# Substitutions in a minibinder against an ABM domain-containing protein

The starting design is a 93-residue minibinder that lays two helices across a largely helical surface of its target, an ABM domain-containing protein from Actinomycetes.

Starting design: GLTEEDLAGLRRAQDIGKRMLEANKASNEMTKAKLTKEAGSEEELAAVDKLIEEVKAILAEAILDVLDAFVKNLSPEKRAEAQRAFDEFMKDL

Target: MTEPESGLFLVVTIKPRKDRLAEAEAQLQSMRRQTLTEPGCVFMHLVQPRDDPDNWVMLEMFRSQAAWDEHMQQPYNTEGNRILEDLLREPSDLRLMDER

Predicted complex (target, then binder):
């Protein structure tokens, strides 16, 4: 990769089961810490909306589409998402956004 | 003693730990292979080895955090019993 691309931002809505909150948070923070070791990951923040506290949000930025594609190929991310499926009320919603 | 529900939870946490370990090993092999091919110096190769070791440490902490999340829902007596079982499991990793 010879030149940086525009940043790729994500807002991921995560709907943890109320009876699995501790497990869901631990799994999400584990995946976040591992993802932050990727050179293409700029930041990830797990946050809780004050007006919708039952749904969490992962705020993410990757340096480029290519960085995101590499992240999506990581076996730890694939398996981590598989583990998360049993901890969530429904699949997470990913909203990809281009930096302006 | 641990109830049947407690034992099921423990087995689930251990299964998750094994799956995390296997997936991380696969990711580390993939990342190491890619970065090693791209490295052009001994300094860059050493940086690759350092990164891989840092990821392993992060995984070890992450596995413990996942298992700890299970333990927090147990009474103090059950926590001690579950902790001993987790310690034995971790010796095999």
């Amino acid at each position: 990769m010879t030149e940086p691309e525009s940043g790729l931002f994500l807002v991921v809505t995560i709907k943890p089961r109320k009876d699995r909150l501790a497990e869901a948070e631990a799994q999400l923070q584990s995946m976040r810490r591992q993802t932050l070791t990727e050179p293409g990951c700029v930041f990830m923040h797990l946050v809780q909306p004050r007006d919708d506290p039952d749904n969490w949000v992962m705020l993410e930025m990757f340096r480029s589409q290519a960085a995101w594609d590499e992240h999506m190929q990581q076996p730890y991310n694939t398996e981590g998402n598989r583990i998360l499926e049993d901890l969530l009320r429904e699949p997470s919603d990913l909203r990809l956004m281009d930096e302006r | 003693g641990l109830t049947e529900e407690d034992l099921a939870g423990l087995r689930r946490a251990q299964d998750i730990g094994k799956r995390m370990l296997e997936a991380n090993k696969a990711s580390n092999e993939m990342t190491k292979a890619k970065l090693t091919k791209e490295a052009g110096s001994e300094e860059e190769l050493a940086a690759v080895d350092k990164l891989i070791e840092e990821v392993k440490a992060i995984l070890a902490e992450a596995i413990l955090d996942v298992l700890d999340a299970f333990v927090k829902n147990l009474s103090p007596e059950k926590r001690a019993e579950a902790q001993r079982a987790f310690d034995e499991f971790m010796k095999d990793l």

Binder helix 1 runs along target residues Q74, P75, Y76, E79 and I83, with salt bridges to target E23, E70 and E79. Helix 2 follows the target helix that carries A22, A26, S30, R33 and T37. Every structure and binding effect described here is computed rather than measured. Each round modifies the best design so far, called the parent.

## Round 1: L51H

Binder L51, on helix 2, grazes target T37. With L51H in place, the binder is predicted to outperform the parent. Histidine touches T37 just as lightly, and distant binder R12 now leans on target R20, so the contacts offer no clear explanation. L51H is carried forward.

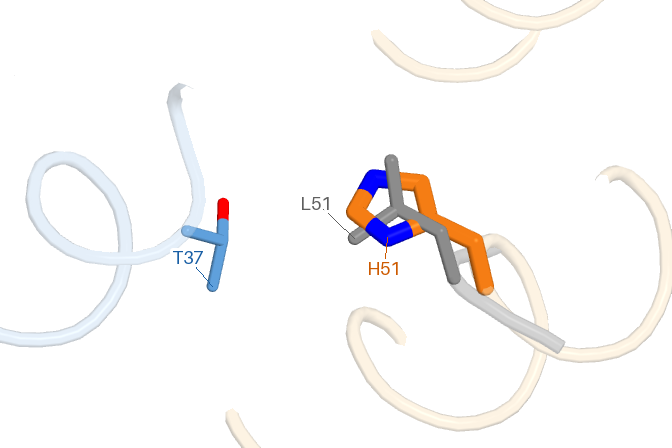
L51H beside target T37, with the old side chain gray, the new one orange and target residues blue. Each close-up shows one of several predicted models, with close polar atoms joined by dashes; the description keeps to bonds found in a majority of the models.

## Round 2: A23L, I58D and D65Y

Binder A23 rests against target Y76 and E79, while I58 packs against target R33 and D65 forms a salt bridge with it. Think of this trio as a large downgrade to predicted binding. The variant finds no reliable placement. Crowding at position 23 or lost partners for R33 could be responsible, but their effects cannot be separated.

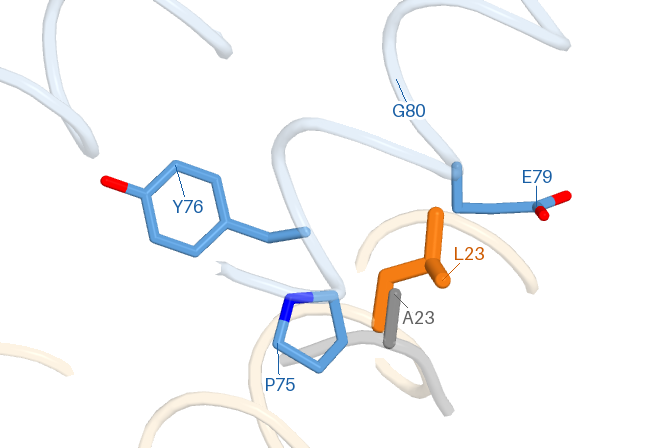
A23L, laid onto the parent's pose, with target P75, Y76, E79 and G80.

## Round 3: S27A, A33E and E61A

Binder S27 hydrogen-bonds to target Q74 and the backbone of Y76. Binder A33 has no lasting contact, and E61 brushes target R33. One would expect this variant to bind far more weakly than the parent. Its position on the target becomes uncertain, and no single substitution can take the blame.

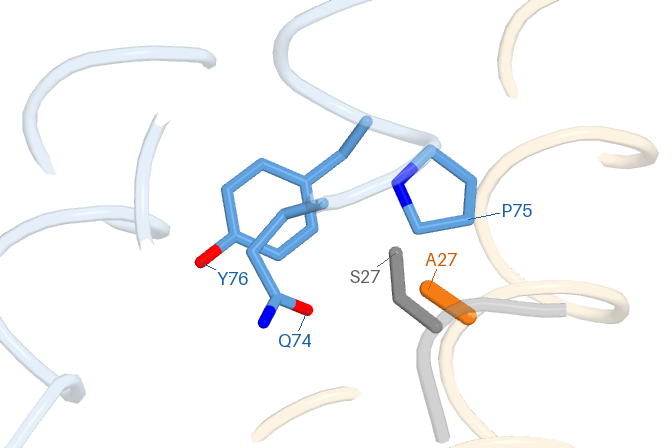
S27A with target Q74, P75 and Y76.

## Round 4: R19K, A26G and K34L

Binder R19 pairs with target E79 and touches I83, binder A26 meets target P75, and K34 pairs with target E70. If we introduce all three substitutions, the prediction is much looser binding. No dependable pose emerges. Leucine cannot keep the salt bridge and glycine may loosen helix 1, though neither is tested alone.

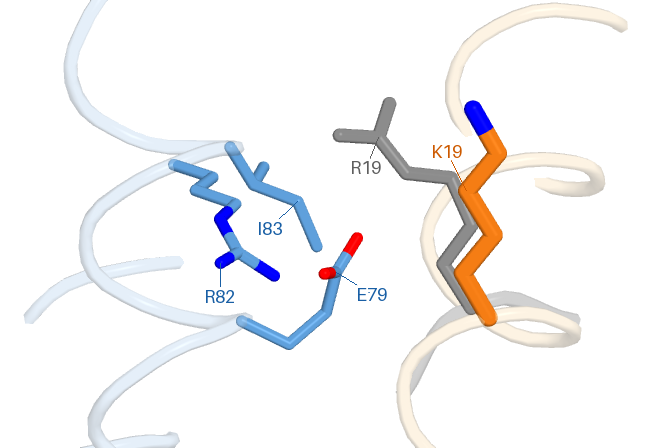
R19K, laid onto the parent's pose, with target E79, R82 and I83.

## Round 5: L59Q

Binder L59, on helix 2, only just reaches target Q34. The short version for L59Q: likely much better binding. Glutamine packs against Q34 and hydrogen-bonds to it, which suggests that an amide suits this polar neighbor better than a hydrocarbon does. Farther along, binder F70 gains contact with target E23 and L87, and binder N73 hydrogen-bonds to E23. L59Q joins the parent.

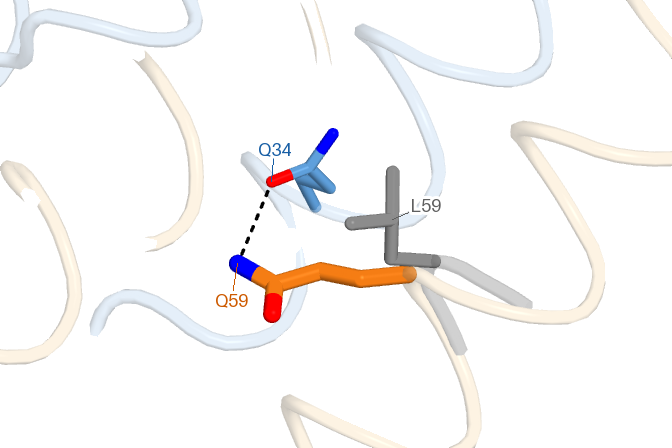
L59Q with target Q34.

## Round 6: Q59H

Binder Q59 holds that new hydrogen bond to target Q34. With Q59H in place, the binder is predicted to underperform the parent. Histidine still lies against Q34, but the bond disappears, as do the contacts of binder F70. Of the three residues tried here, only glutamine seems to have the reach and geometry for this bond.

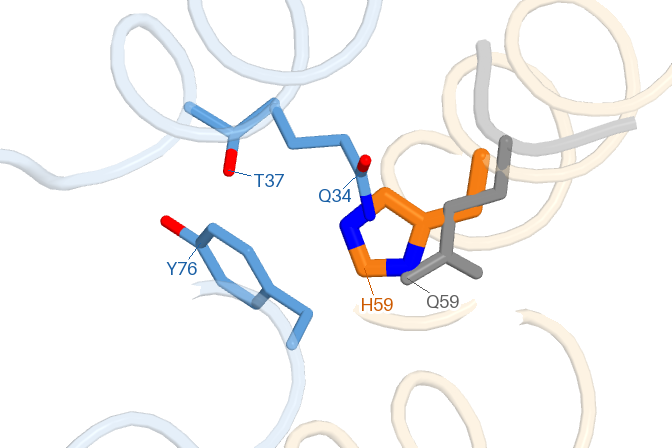
Q59H with target Q34, T37 and Y76.

## Round 7: K34Y

Binder K34, on helix 1, lies against target E70 in a salt bridge. Think of K34Y as a severe downgrade to modelled binding. The binder no longer settles into a clear pose. As in round 4, a neutral residue replaces the lysine, so its positive charge probably helps anchor this end of the helix.

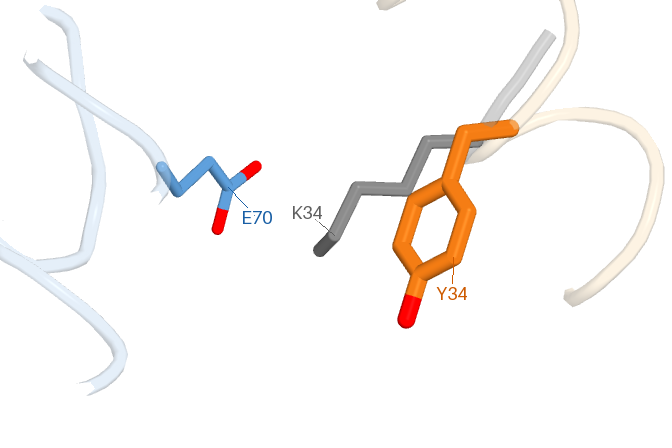
K34Y, laid onto the parent's pose, with target E70.

## Round 8: I16L

Binder I16, on helix 1, makes a hydrophobic contact with target I83. One would expect the I16L variant to bind more weakly than the parent. Leucine still reaches I83, but binder M20 loses touch with it, and F70 leaves target E23 and L87. Since leucine and isoleucine are isomers, the likely issue is shape.

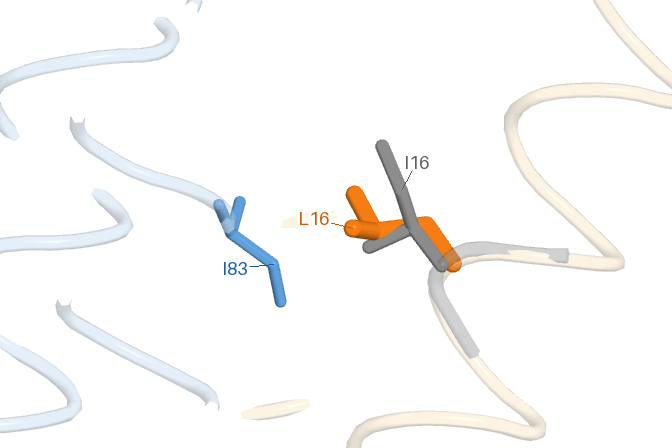
I16L with target I83.

## Round 9: I16F

The same binder isoleucine, beside target I83, now becomes aromatic. If we introduce I16F, we can expect much looser binding. The ring keeps the I83 contact, but others shift: binder N24 loses a hydrogen bond to target Q34, and binder R12 approaches the like-charged target R20. The extra bulk may disturb how the binder is seated.

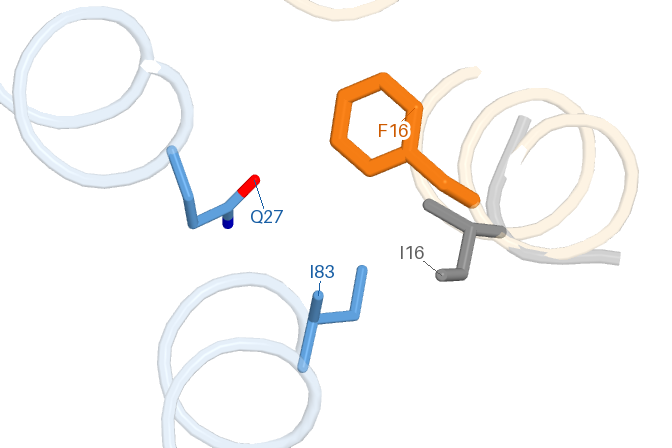
I16F with target Q27 and I83.

## Round 10: F70A

Binder F70, on helix 2, rests on target E23 and L87. The short version for F70A: likely no change in binding. Alanine only skims E23 and misses L87, so the ring's contacts appear to contribute little. Their loss in earlier rounds is therefore a poor explanation for those results. The parent keeps F70.

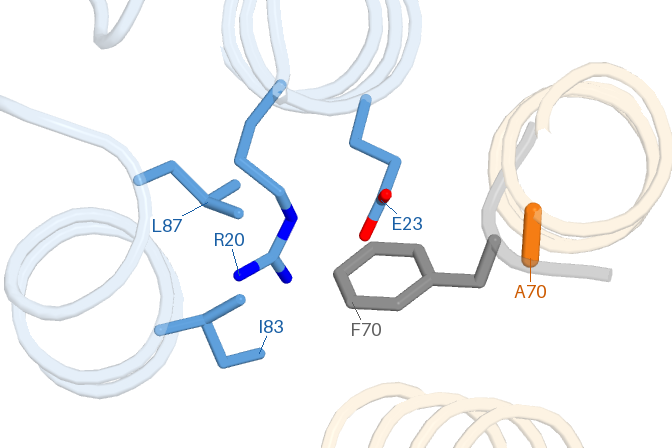
F70A with target R20, E23, I83 and L87.

## Round 11: R19K, I58M and A69F

Binder R19 pairs with target E79, I58 lies along target R33, and A69 sits against target A22 and E23. With these substitutions in place, the binder is predicted to fall far short of the parent. K19 touches E79 without the salt bridge and lies near the positive target R82. M58 adds contact with target Q34, and F69 keeps alanine's neighbors. Poorer charge pairing and added bulk are both plausible causes.

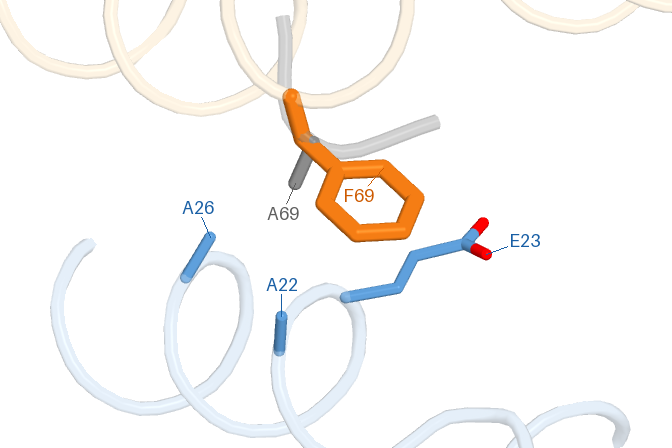
A69F with target A22, E23 and A26.

## Round 12: A23E

Binder A23 tucks against target P75 and E79 in the current parent. Think of A23E as a major downgrade to computed binding. No convincing complex forms. Glutamate probably crowds this close approach, as leucine may in round 2, and it also brings a negative charge toward E79.

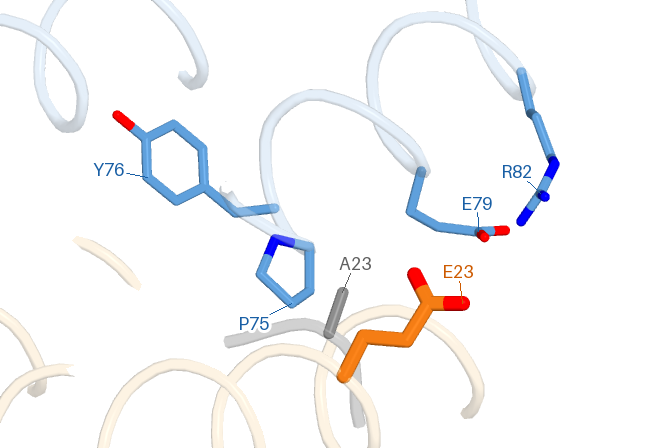
A23E, laid onto the parent's pose, with target P75, Y76, E79 and R82.

## Round 13: A69Y

Binder A69 faces target A22 and E23 from helix 2. One would expect the A69Y variant to bind less tightly than the parent. Tyrosine keeps both contacts, but binder H51 slips off target T37 and M20 off target I83. A large ring may shift the helices, a reading compatible with round 11.

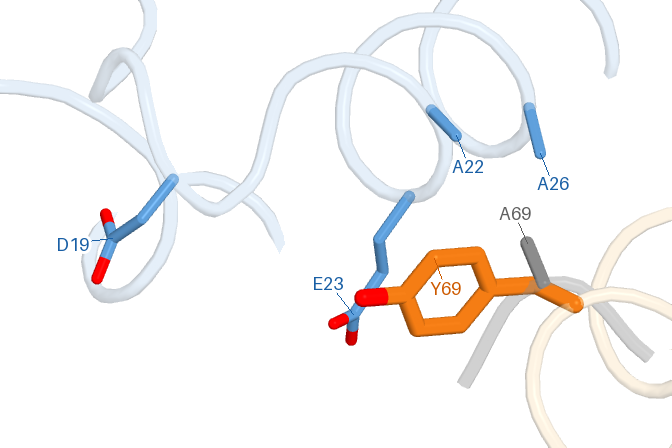
A69Y with target D19, A22, E23 and A26.

## Round 14: A62G, L64Q and N73D

On binder helix 2, A62 meets target S30, while L64 has no lasting contact. Binder N73, in the following loop, hydrogen-bonds to target E23. If we introduce these three substitutions, the prediction is tighter binding. G62 lightly touches target S30 and R33, and neither Q64 nor D73 steadily engages the target. Binder I58 gains contact with target Q34, but other contacts vanish, leaving the gain largely unexplained. All three are carried forward.

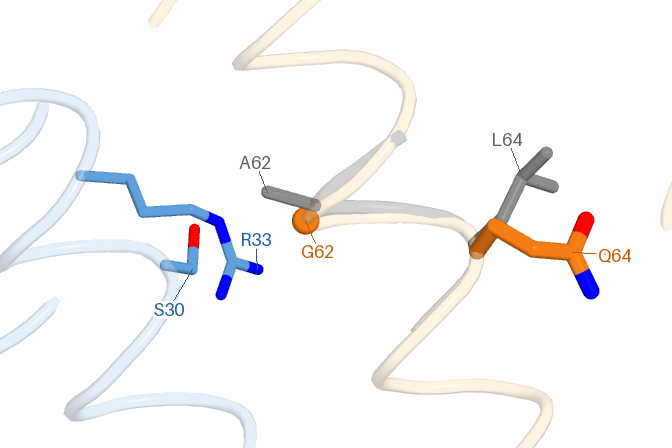
A62G and L64Q with target S30 and R33.

## Round 15: L7R

Binder L7, early in helix 1, makes no persistent contact with the target. The short version for L7R: binding likely stays the same. Arginine finds no partner either, as befits a position outside the interface. The parent keeps L7.

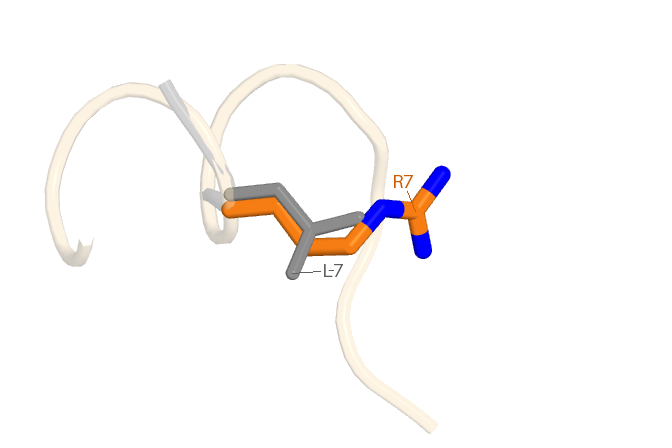
L7R, with no target residue close enough to be drawn.

## Round 16: A26E, S27A and A46R

Binder A26 touches target P75, S27 hydrogen-bonds to target Q74 and the Y76 backbone, and A46 has no regular partner. With all three replaced, the binder is predicted to match the parent. E26 still meets P75, A27 nestles against P75 and Y76, and R46 stays free. The serine's hydrogen bonds thus seem dispensable in this combination, which cautions against blaming S27A alone for round 3. The parent is unchanged.

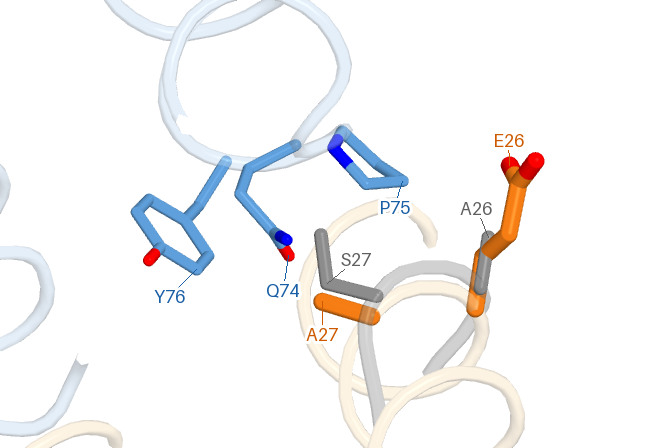
S27A and A26E with target Q74, P75 and Y76.

## Round 17: R12K, G62A and D65E

Binder R12 pairs with target E23 near target R20, G62 skims target S30 and R33, and D65 pairs with R33. One would expect this variant to bind more weakly than the parent. K12 loses its salt bridge yet stays near R20, while A62 rests on S30 and E65 keeps the bridge to R33. Uncompensated repulsion at position 12 or the restored methyl at 62 could contribute, but neither is isolated. The set is not kept.

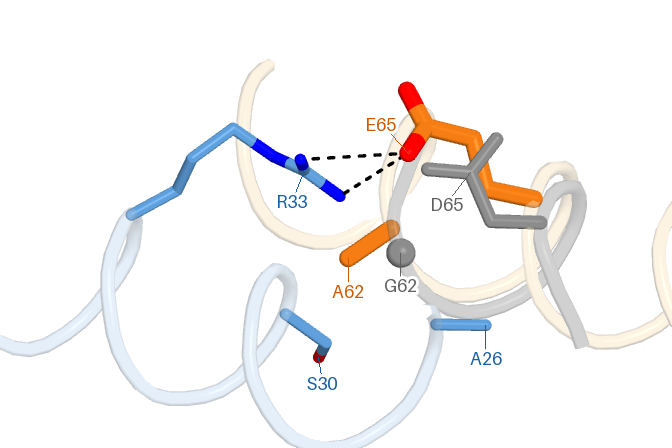
D65E and G62A with target A26, S30 and R33.

## What the target wants from a binder

The best design is the round 14 variant, which carries L51H, L59Q, A62G, L64Q and N73D. It has a confidently modelled interface and is predicted to bind far better than the starting design.

Best design: GLTEEDLAGLRRAQDIGKRMLEANKASNEMTKAKLTKEAGSEEELAAVDKHIEEVKAIQAEGIQDVLDAFVKDLSPEKRAEAQRAFDEFMKDL

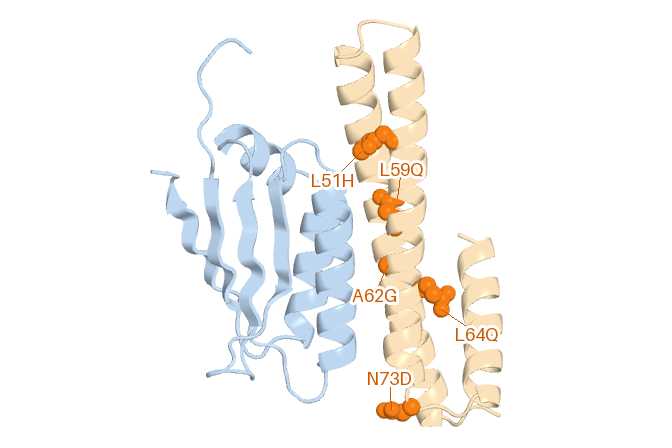
The whole complex, with the target pale blue, the binder pale orange and side chains that differ from the start as orange spheres.

On binder helix 1, the predictions favor isoleucine at 16 against target I83, a small side chain at 23 beside target P75 and E79, and a positive lysine at 34 opposite target E70. Arginines at 12 and 19 make salt bridges to target E23 and E79 that lysines miss, although that evidence comes from combined substitutions.

On helix 2, the clearest preference is glutamine at 59, hydrogen-bonded to target Q34. The predictions also favor histidine over leucine at 51 and a small alanine at 69. Binder I58 and D65 supply packing and an opposite charge for target R33, while G62, Q64 and the loop residue D73 are supported only as a group.

Binder positions 7 and 70 tolerate the substitutions tried, as do 26, 27 and 46 together. The predictions argue against aromatic rings at 16 or 69, a larger or acidic residue at 23, and giving up either the charge at 34 or the hydrogen bond at 59.